Designing a nanobody against a DUF6957 family protein from Moritella

This site poses a mixed chemical problem. Part of it is a helix that offers greasy side chains, which reward close, dry packing. Beside them sit acidic residues, which pay a price if they are buried without a polar or positively charged partner. Basic residues in nearby loops ask for the opposite charge. A binder has to satisfy all three within one small surface.

The target is a DUF6957 family protein from Moritella, and the chain shown may be only one domain of it. The binder is a nanobody, a single antibody domain that makes most of its contacts through three loops, CDR1, CDR2 and CDR3. All structures and all binding outcomes described here are computed, not measured in a laboratory.

Target sequence: MITEIKDWYIVDVYKDKLFEERIGKVLWGIVIHDEQGRFKTGDYVCTSRLLKISPEKREAYTRTGSSYLLHGSGERVGIAHDDLAIISMGVSPSELDCIKNGFD
Starting nanobody, the first baseline: QVKLEESGGGLVQAGGSLRLSCAASGRTFSILSMGWFRQTPGKERELVAAISWSGGITHYADSVKGRFTISRDNAKSTVYLQMNSLKPEDTAVYYCAAYLYEEGLRYWGPGTQVTVSS

Backbone model:
Amino acid sequence: MITEIKDWYIVDVYKDKLFEERIGKVLWGIVIHDEQGRFKTGDYVCTSRLLKISPEKREAYTRTGSSYLLHGSGERVGIAHDDLAIISMGVSPSELDCIKNGFD
Amino acid sequence: QVKLEESGGGLVQAGGSLRLSCAASGRTFSILSMGWFRQTPGKERELVAAISWSGGITHYADSVKGRFTISRDNAKSTVYLQMNSLKPEDTAVYYCAAYLYEEGLRYWGPGTQVTVSS
């Protein structure tokens, strides 16, 4: 089952704020289409831990067995593990960066 | 599997306060990030507040900053939303949400009604 997303981020998740140990990766993006019907168009998605991602093939797979098709361009960002709690609730990685840097 | 149950909703006058609670069960609470959402008829659910596993990181929607406070008590497996200086615009069904990173799943409570009269 495939979920298609745009405006996506590859999010490297680090153990803590020292950014010395990456503990996983997730995908964050805006849903275009979801074959399973779990997400509405325009909703965000913050995936479980990525097993495989290939930006050149526009594909990503999660440890839990979900498949994602990546539309358009995306970004790669790093966050501390605690910050994953915020993006998982719908705050985009760019919005989180603005909050942490004081740019409202 | 995570089960969420909200409480503390009700009718309150403008300028008043309410404290919402959300009890979580089914998984160790300390590995859940928690959030509160609200929804008015005809509109999509919107994020009100979120809190990290440790409680060290919080986030608020602009419309509630300075008035609402999210907190958690890991010993009681409960997240709270303290709502002060309530406005009629805060009237909505409030939903508790939890996120479990390793599963990539977001869980919802059934919701509690908050009504703010002028």

Residues are numbered sequentially along each chain, not by an antibody scheme. In the starting model, the framework residues F37 and L47 pack on the target's M89, together with A50 of CDR2 and A97 of CDR3. Each mutant below is compared with the baseline of the moment, and replaces it only if its predicted binding is better.

1. Problem: S52 lies in CDR2 and has a small, polar side chain. The mutation S52Y puts a large aromatic ring there and keeps a hydroxyl. What happens to binding?
Solution: S52Y is expected to reduce affinity, so the baseline stays. S52 packs on the target's D82, whereas the model finds no reliable placement for Y52. The likely reason is size: a ring needs room that a serine does not.

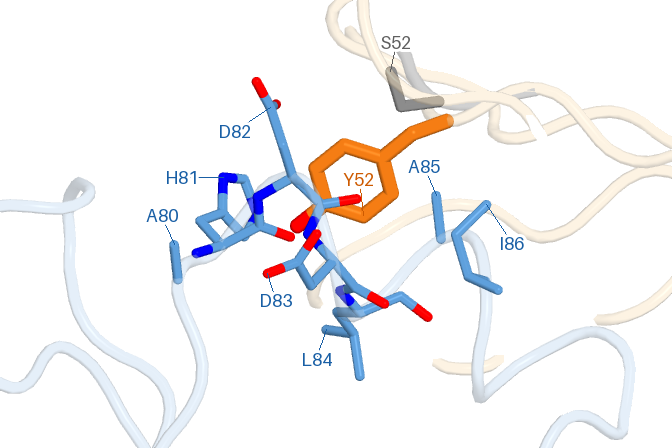
Close-up of S52Y laid onto the earlier design's pose, with the old side chain gray, the new one orange and target residues, including H81, D82 and A85, blue. In every panel, a dashed line is a polar contact in that particular model; the discussion ignores those that don't recur across predictions.

2. Problem: The mutation S52F places a ring at the same CDR2 position, this time with no hydroxyl. Does the loss of that polar group matter?
Solution: Computed binding goes down, and S52 is kept. Its packing on the target's D82 is not replaced by any contact the model can place with confidence. Since the rings with and without a hydroxyl both lose, bulk is the simplest shared explanation.

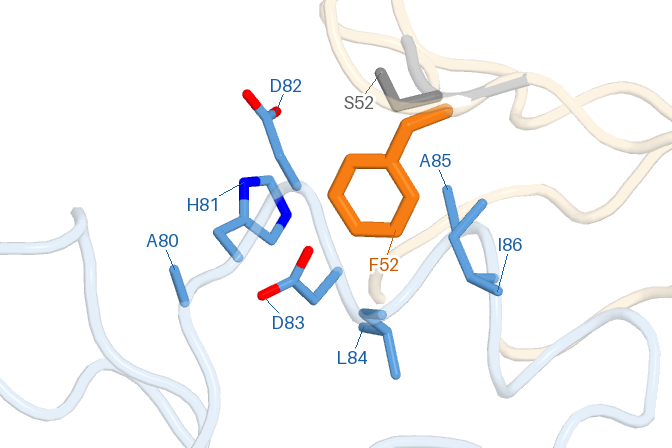
Close-up of S52F laid onto the earlier design's pose, with target residues including D82, D83 and A85.

3. Problem: G35, in CDR1, has no side chain at all. The mutation G35I adds a branched, greasy one. Does extra hydrophobic surface help here?
Solution: It does not, according to the prediction: G35I is expected to reduce affinity. In the baseline, G35 only grazes the target's M89, and the mutant has no dependable pose to compare. Perhaps the space beside the glycine is too tight for a branched side chain.

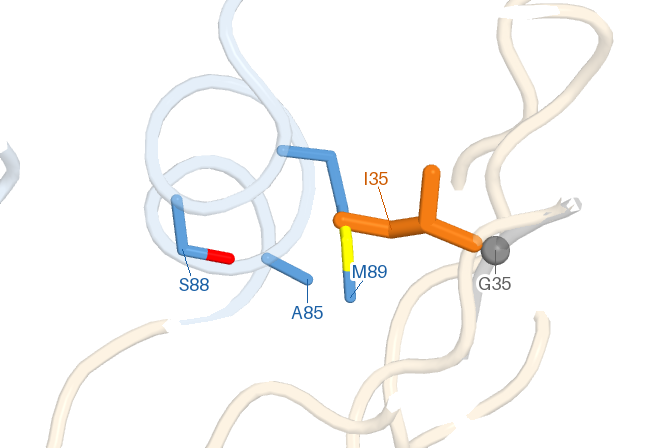
Close-up of G35I laid onto the earlier design's pose, with target residues A85, S88 and M89.

4. Problem: R106 sits in CDR3 and carries a positive charge on a long, flexible chain. The mutation R106I exchanges it for a shorter, purely greasy residue. How does the interface respond?
Solution: A drop in computed binding follows, and the baseline is unchanged. R106 hydrogen-bonds to the target's Y44 and also packs against it, while I106 gives no trustworthy pose. Isoleucine cannot form a side-chain hydrogen bond, which probably accounts for part of the loss.

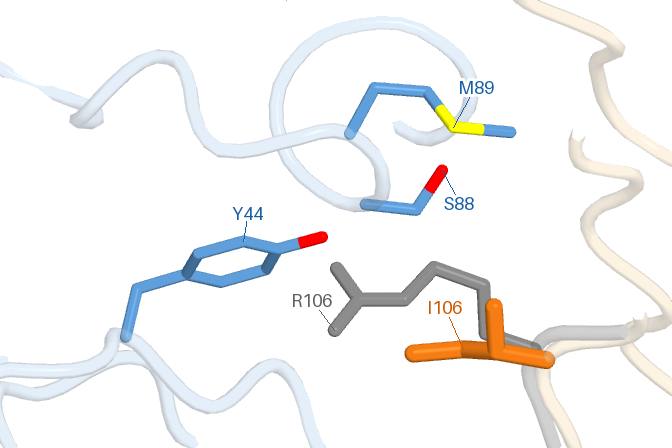
Close-up of R106I laid onto the earlier design's pose, with target residues Y44, S88 and M89.

5. Problem: Y99 is another CDR3 residue, aromatic with a hydroxyl at its tip. The mutation Y99K offers a flexible, positively charged chain instead. Is that a fair exchange?
Solution: Affinity is expected to fall with Y99K. The tyrosine side chain hydrogen-bonds to the backbone of the target's T47, and the residue packs on S88. No confident arrangement emerges for K99. Lysine can still hydrogen-bond, so the missing aromatic surface may be what costs most.

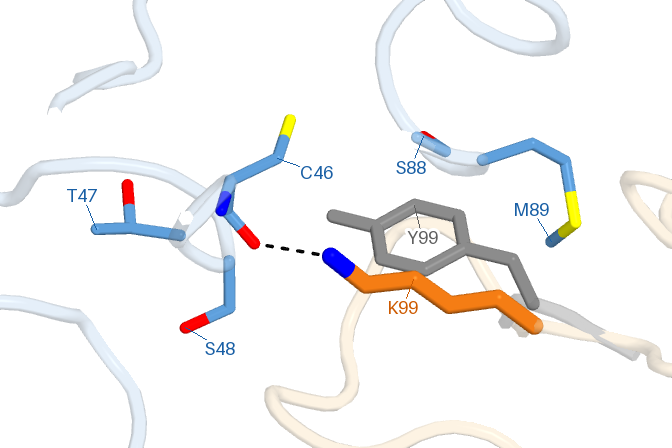
Close-up of Y99K, with target residues including T47, S48 and S88.

6. Problem: I57 is a greasy residue in CDR2. The mutation I57Q makes it polar but uncharged, with a side chain of broadly similar size. Which character suits this spot?
Solution: I57Q is expected to enhance affinity, and it becomes the new baseline. I57 packs on the target's D82 and I86; Q57 keeps both contacts and adds a hydrogen bond to D83. The gain comes despite the loss of Y99's hydrogen bond to the T47 backbone. A polar group beside acidic residues plausibly explains the improvement.

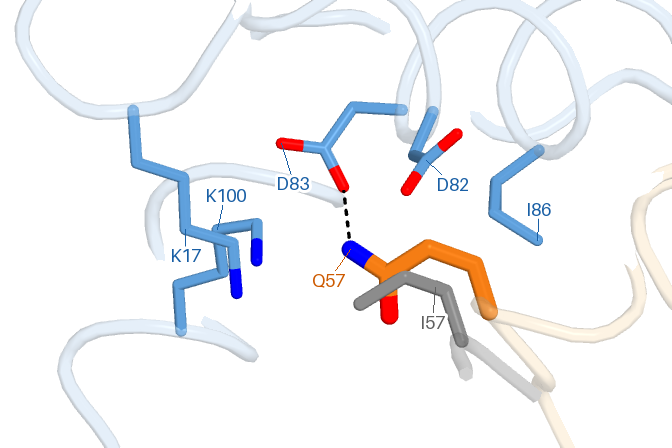
Close-up of I57Q, with target residues including D82, D83 and I86.

7. Problem: With Q57 in place, the mutation G35R returns to the CDR1 glycine and introduces a long, positively charged side chain. Does charge fare differently here from grease?
Solution: Computed binding goes down by a large margin. G35 makes only a slight contact with the target's M89, and R35 yields no pose worth trusting. Arginine is both bulky and charged, and either property could be unwelcome near a greasy methionine.

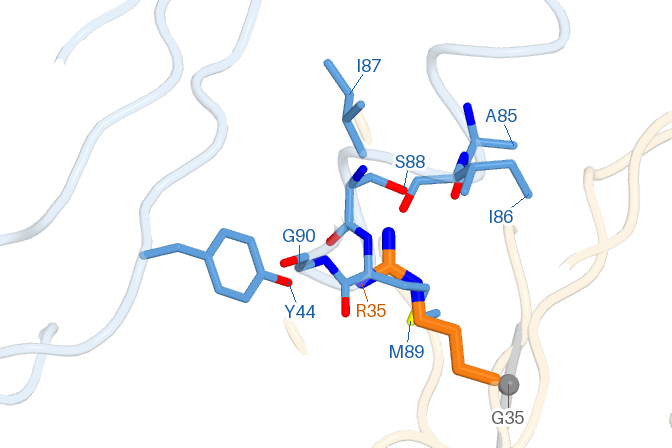
Close-up of G35R laid onto the earlier design's pose, with target residues including A85, S88 and M89.

8. Problem: S33, in CDR1, is small and carries a hydroxyl. The mutation S33T keeps the hydroxyl and adds a single methyl group. Is so modest a change tolerated?
Solution: The prediction says no, and emphatically: S33T is expected to reduce affinity greatly. S33 packs on the target's A85 and hydrogen-bonds to S88, but the mutant's placement is too uncertain to show what becomes of either contact. With the hydroxyl retained, the added methyl is the main suspect.

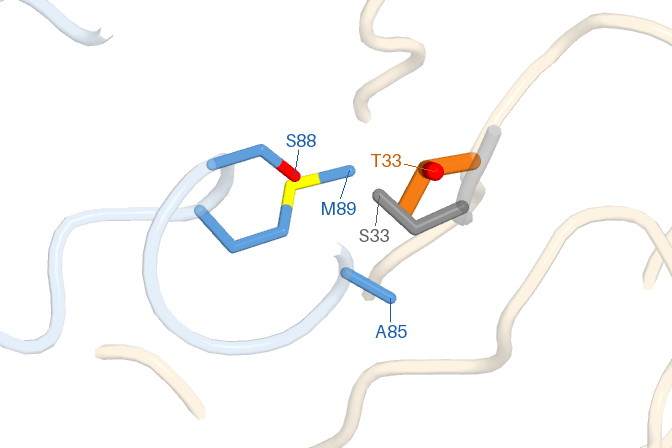
Close-up of S33T, with target residues A85, S88 and M89.

9. Problem: The mutation S52Y comes up again, now on the baseline that contains Q57. Does the changed neighbour in CDR2 alter the result for the large ring?
Solution: It does not; computed binding again goes down. In this baseline S52 makes only faint contact with the target's D82 and A85, and Y52 still has no settled pose. So little contact is at stake that its loss hardly explains the result, though a poor fit for the ring remains plausible.

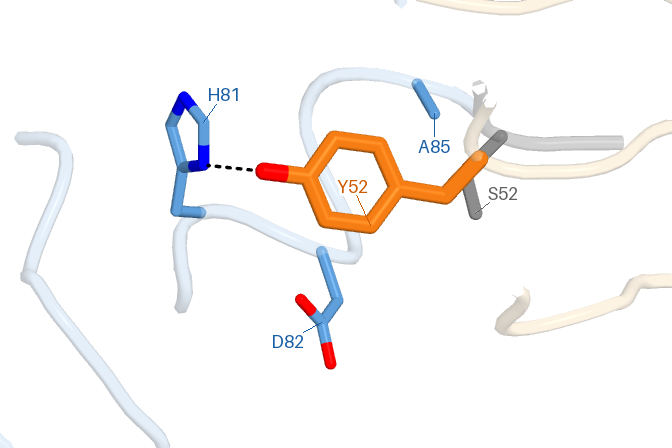
Close-up of S52Y on the later baseline, with target residues H81, D82 and A85.

10. Problem: E102 is an acidic residue in CDR3. The mutation E102D preserves the negative charge but shortens the side chain by one carbon. Is charge alone enough?
Solution: Apparently not on this baseline, where E102D is expected to reduce affinity by a wide margin. E102 forms a salt bridge with the target's R63, and D102 has no reliable pose in which to form one. The shorter reach of aspartate may be the reason.

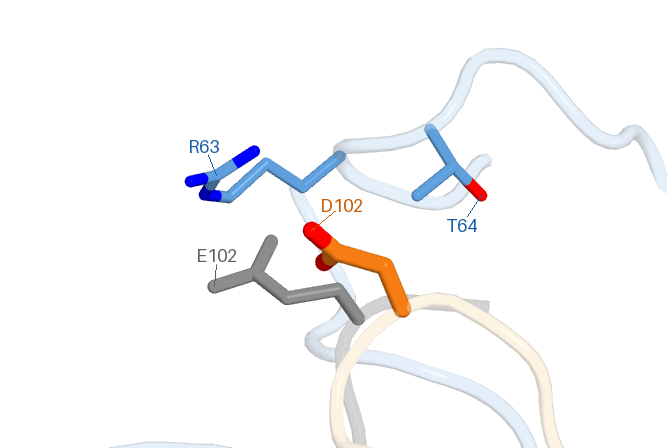
Close-up of E102D laid onto the earlier design's pose, with target residues R63 and T64.

11. Problem: The mutation S33L revisits the CDR1 serine, this time removing the hydroxyl and adding a sizeable greasy chain. Does the nearby helix welcome it?
Solution: A large fall in computed binding is the answer. The serine's packing on the target's A85 and its hydrogen bond to S88 have no confident counterpart in the mutant. Leucine is larger than serine and cannot make that hydrogen bond, but the added size is the feature it shares with the threonine mutant.

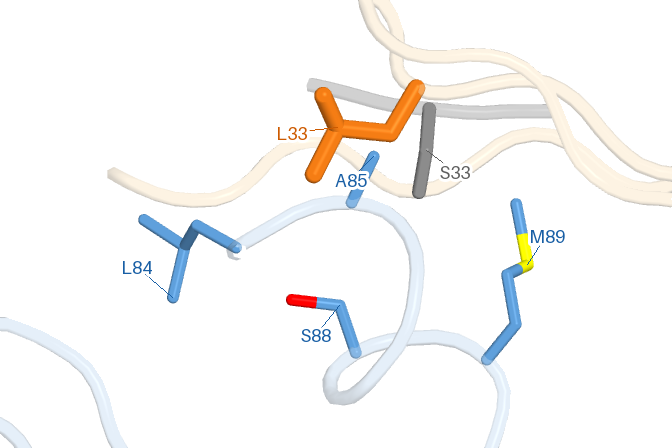
Close-up of S33L, with target residues L84, A85, S88 and M89.

12. Problem: G56 is a glycine in CDR2, a residue that gives a loop unusual freedom. The mutation G56V brings in a stiff, branched side chain. What does the loop make of it?
Solution: G56V is expected to reduce affinity strongly. The glycine barely meets the target's D82, and V56 cannot be placed with confidence. The contacts therefore do not explain so large a drop; a loss of loop freedom is possible, but it remains a guess.

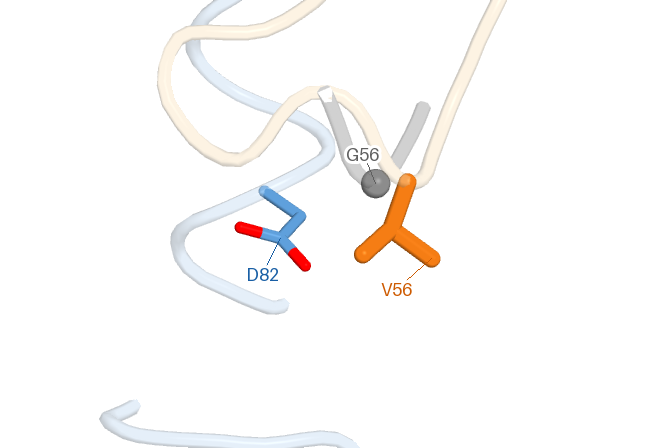
Close-up of G56V laid onto the earlier design's pose, with target residue D82.

13. Problem: Y101 is an aromatic residue in CDR3. The mutation Y101E replaces the ring with a negatively charged side chain. Is the ring or the charge better matched to its surroundings?
Solution: Computed binding goes up by a large margin, and Y101E joins I57Q in the new baseline. Y101 has only marginal contact with the target's S48 and R49. E101 forms a salt bridge with R49, hydrogen-bonds to H81 and packs on L84. Y99 regains its hydrogen bond to the T47 backbone, while E102 loses its salt bridge with R63. The new pairing of opposite charges is the likeliest source of the gain.

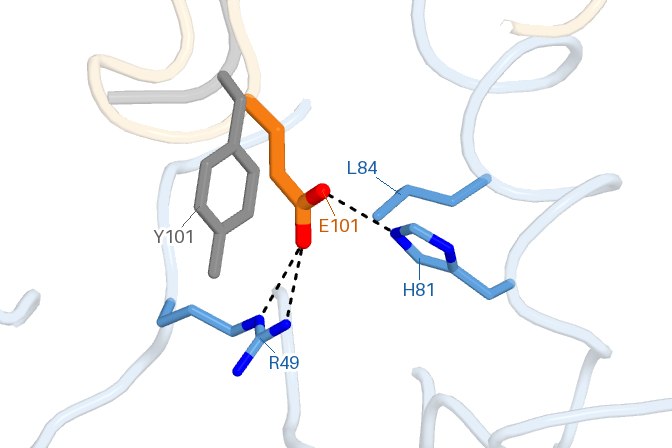
Close-up of Y101E, with target residues R49, H81 and L84.

14. Problem: The mutation G35Y places an aromatic ring at the CDR1 glycine. Can a flat ring be accommodated beside the helix?
Solution: Affinity is expected to drop sharply. The glycine's light touch on the target's M89 gives way to a mutant with no dependable pose. Greasy, charged and aromatic replacements have now all lost at this position, so their common feature, bulk, is the most economical explanation.

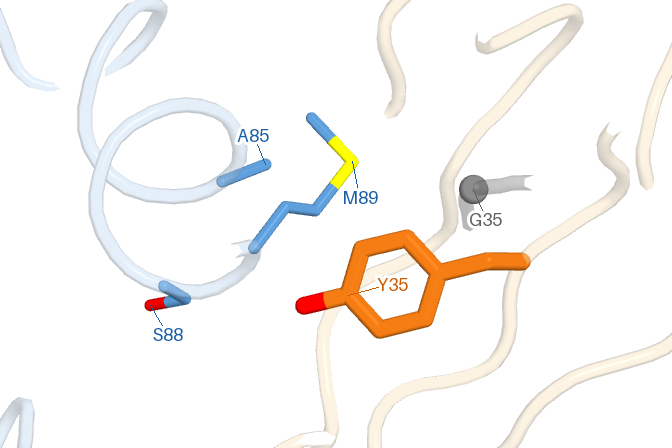
Close-up of G35Y, with target residues A85, S88 and M89.

15. Problem: The mutation R106L puts another greasy residue at the CDR3 arginine, one branched further along its chain than isoleucine. Does the different shape help?
Solution: The model gives a clear no, with a large decrease in computed binding. R106 hydrogen-bonds to the target's Y44 and packs on it; L106 has no pose firm enough to show a substitute. As with isoleucine, the polar, charged group is gone.

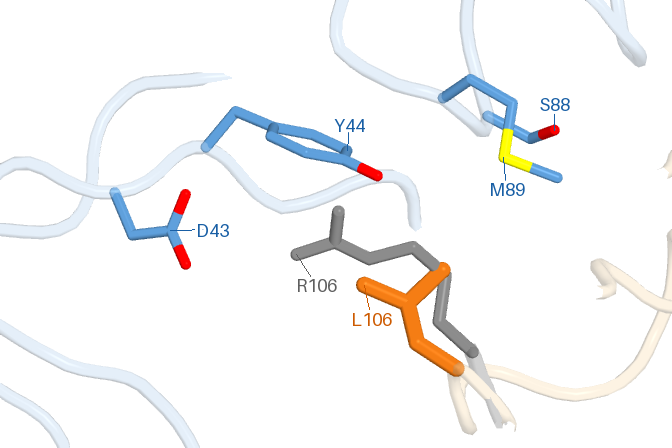
Close-up of R106L laid onto the earlier design's pose, with target residues D43, Y44, S88 and M89.

16. Problem: W53 is a broad aromatic residue in CDR2, with acidic target residues nearby. The mutation W53R trades the ring for a positive charge. Does attraction outweigh surface?
Solution: W53R is expected to reduce affinity substantially. W53 packs on the target's H81, D82, L84 and A85, whereas R53 holds no steady contact. The whole pose shifts too, costing S33 its hydrogen bond to S88 and E101 its salt bridge with R49. The lost aromatic surface probably matters, though the shift prevents a clean assignment.

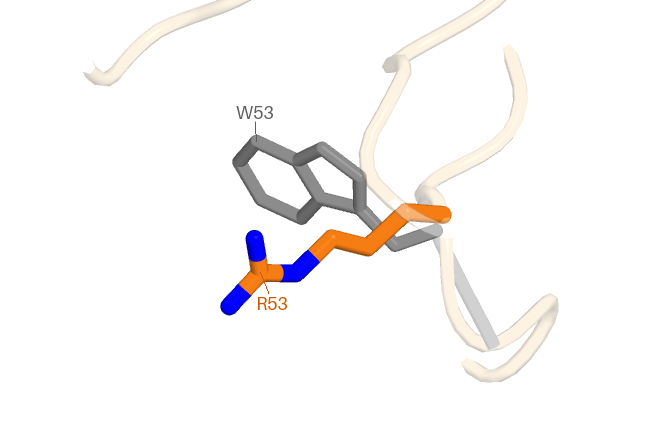
Close-up of W53R, with the old binder laid onto the new pose and no target residue near enough to be drawn.

17. Problem: G55 is a CDR2 glycine beside G56. The mutation G55S adds a small side chain with a hydroxyl. What does this minor addition do?
Solution: Computed binding goes up, and G55S enters the baseline. G55 has no steady contact with the target, while S55 hydrogen-bonds to D82. S52 and Q57 also gain hydrogen bonds to D82, although Q57 no longer packs on it, and S33 now packs on M89. A small polar group facing an acidic residue is a sensible reason for the gain.

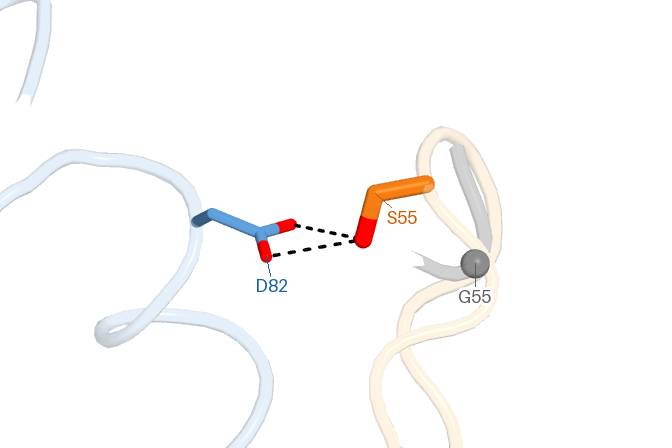
Close-up of G55S, with target residue D82.

18. Problem: The mutation R106M offers a long, flexible, uncharged chain, closer to arginine in shape than the branched residues are. Is length sufficient at this CDR3 position?
Solution: It seems not, since R106M is expected to reduce affinity by a large margin. On this baseline, R106 forms a salt bridge with the target's D43 as well as hydrogen-bonding to Y44 and packing on it. M106 has no reliable pose, and it cannot supply the missing positive charge.

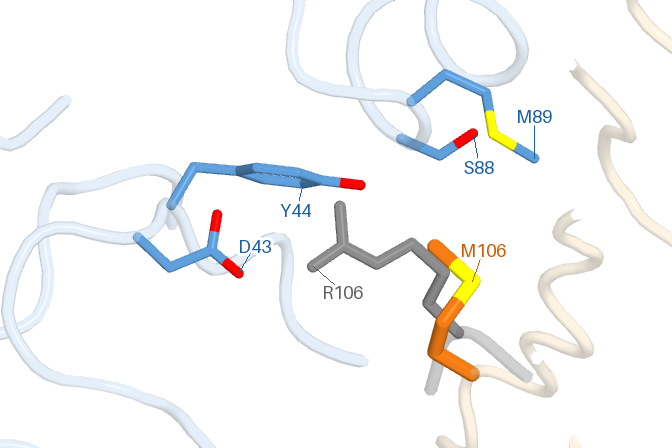
Close-up of R106M laid onto the earlier design's pose, with target residues D43, Y44, S88 and M89.

The overall best design is therefore the starting nanobody with I57Q, Y101E and G55S, and its predicted binding is far better than that of the start.

Final nanobody: QVKLEESGGGLVQAGGSLRLSCAASGRTFSILSMGWFRQTPGKERELVAAISWSSGQTHYADSVKGRFTISRDNAKSTVYLQMNSLKPEDTAVYYCAAYLEEEGLRYWGPGTQVTVSS

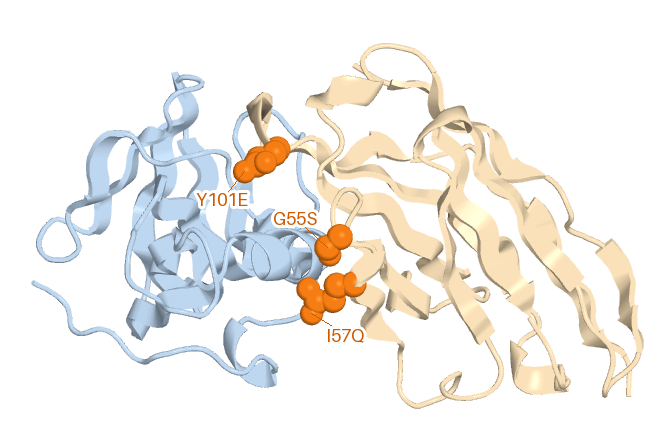
The whole final complex, with the target pale blue, the binder pale orange and the side chains that differ from the start shown as orange spheres.

What does this target want from a binder? The predictions favor small polar residues in CDR2 near the target's D82 and D83. In the final model S52, S55 and Q57 all hydrogen-bond to D82, and Q57 also reaches D83. Large rings at 52 are best avoided, as is valine at 56.

In CDR3, they favor an acid at 101, facing R49 and H81, and arginine at 106, facing D43 and Y44. Three greasy replacements lose at 106; lysine is untried, so whether charge alone would do is open. Y99 looks worth keeping, though lysine is its only tested rival. E102 is less clear: shortening it hurts one baseline, yet the later gain from Y101E comes with its salt bridge to R63 lost.

In CDR1, the advice is to stay small: serine at 33 and glycine at 35 beat every larger residue tried. Around M89, the final model keeps F37, L47, A50 and A97 as a greasy patch, but none of these is tested by mutation. W53 also calls for caution. Arginine there is predicted to be harmful, yet the tryptophan is not among the steady contacts of the final model, so its role may be indirect.

The broad lesson is to match polarity and charge at the rim, and to add bulk only where the model shows room for it.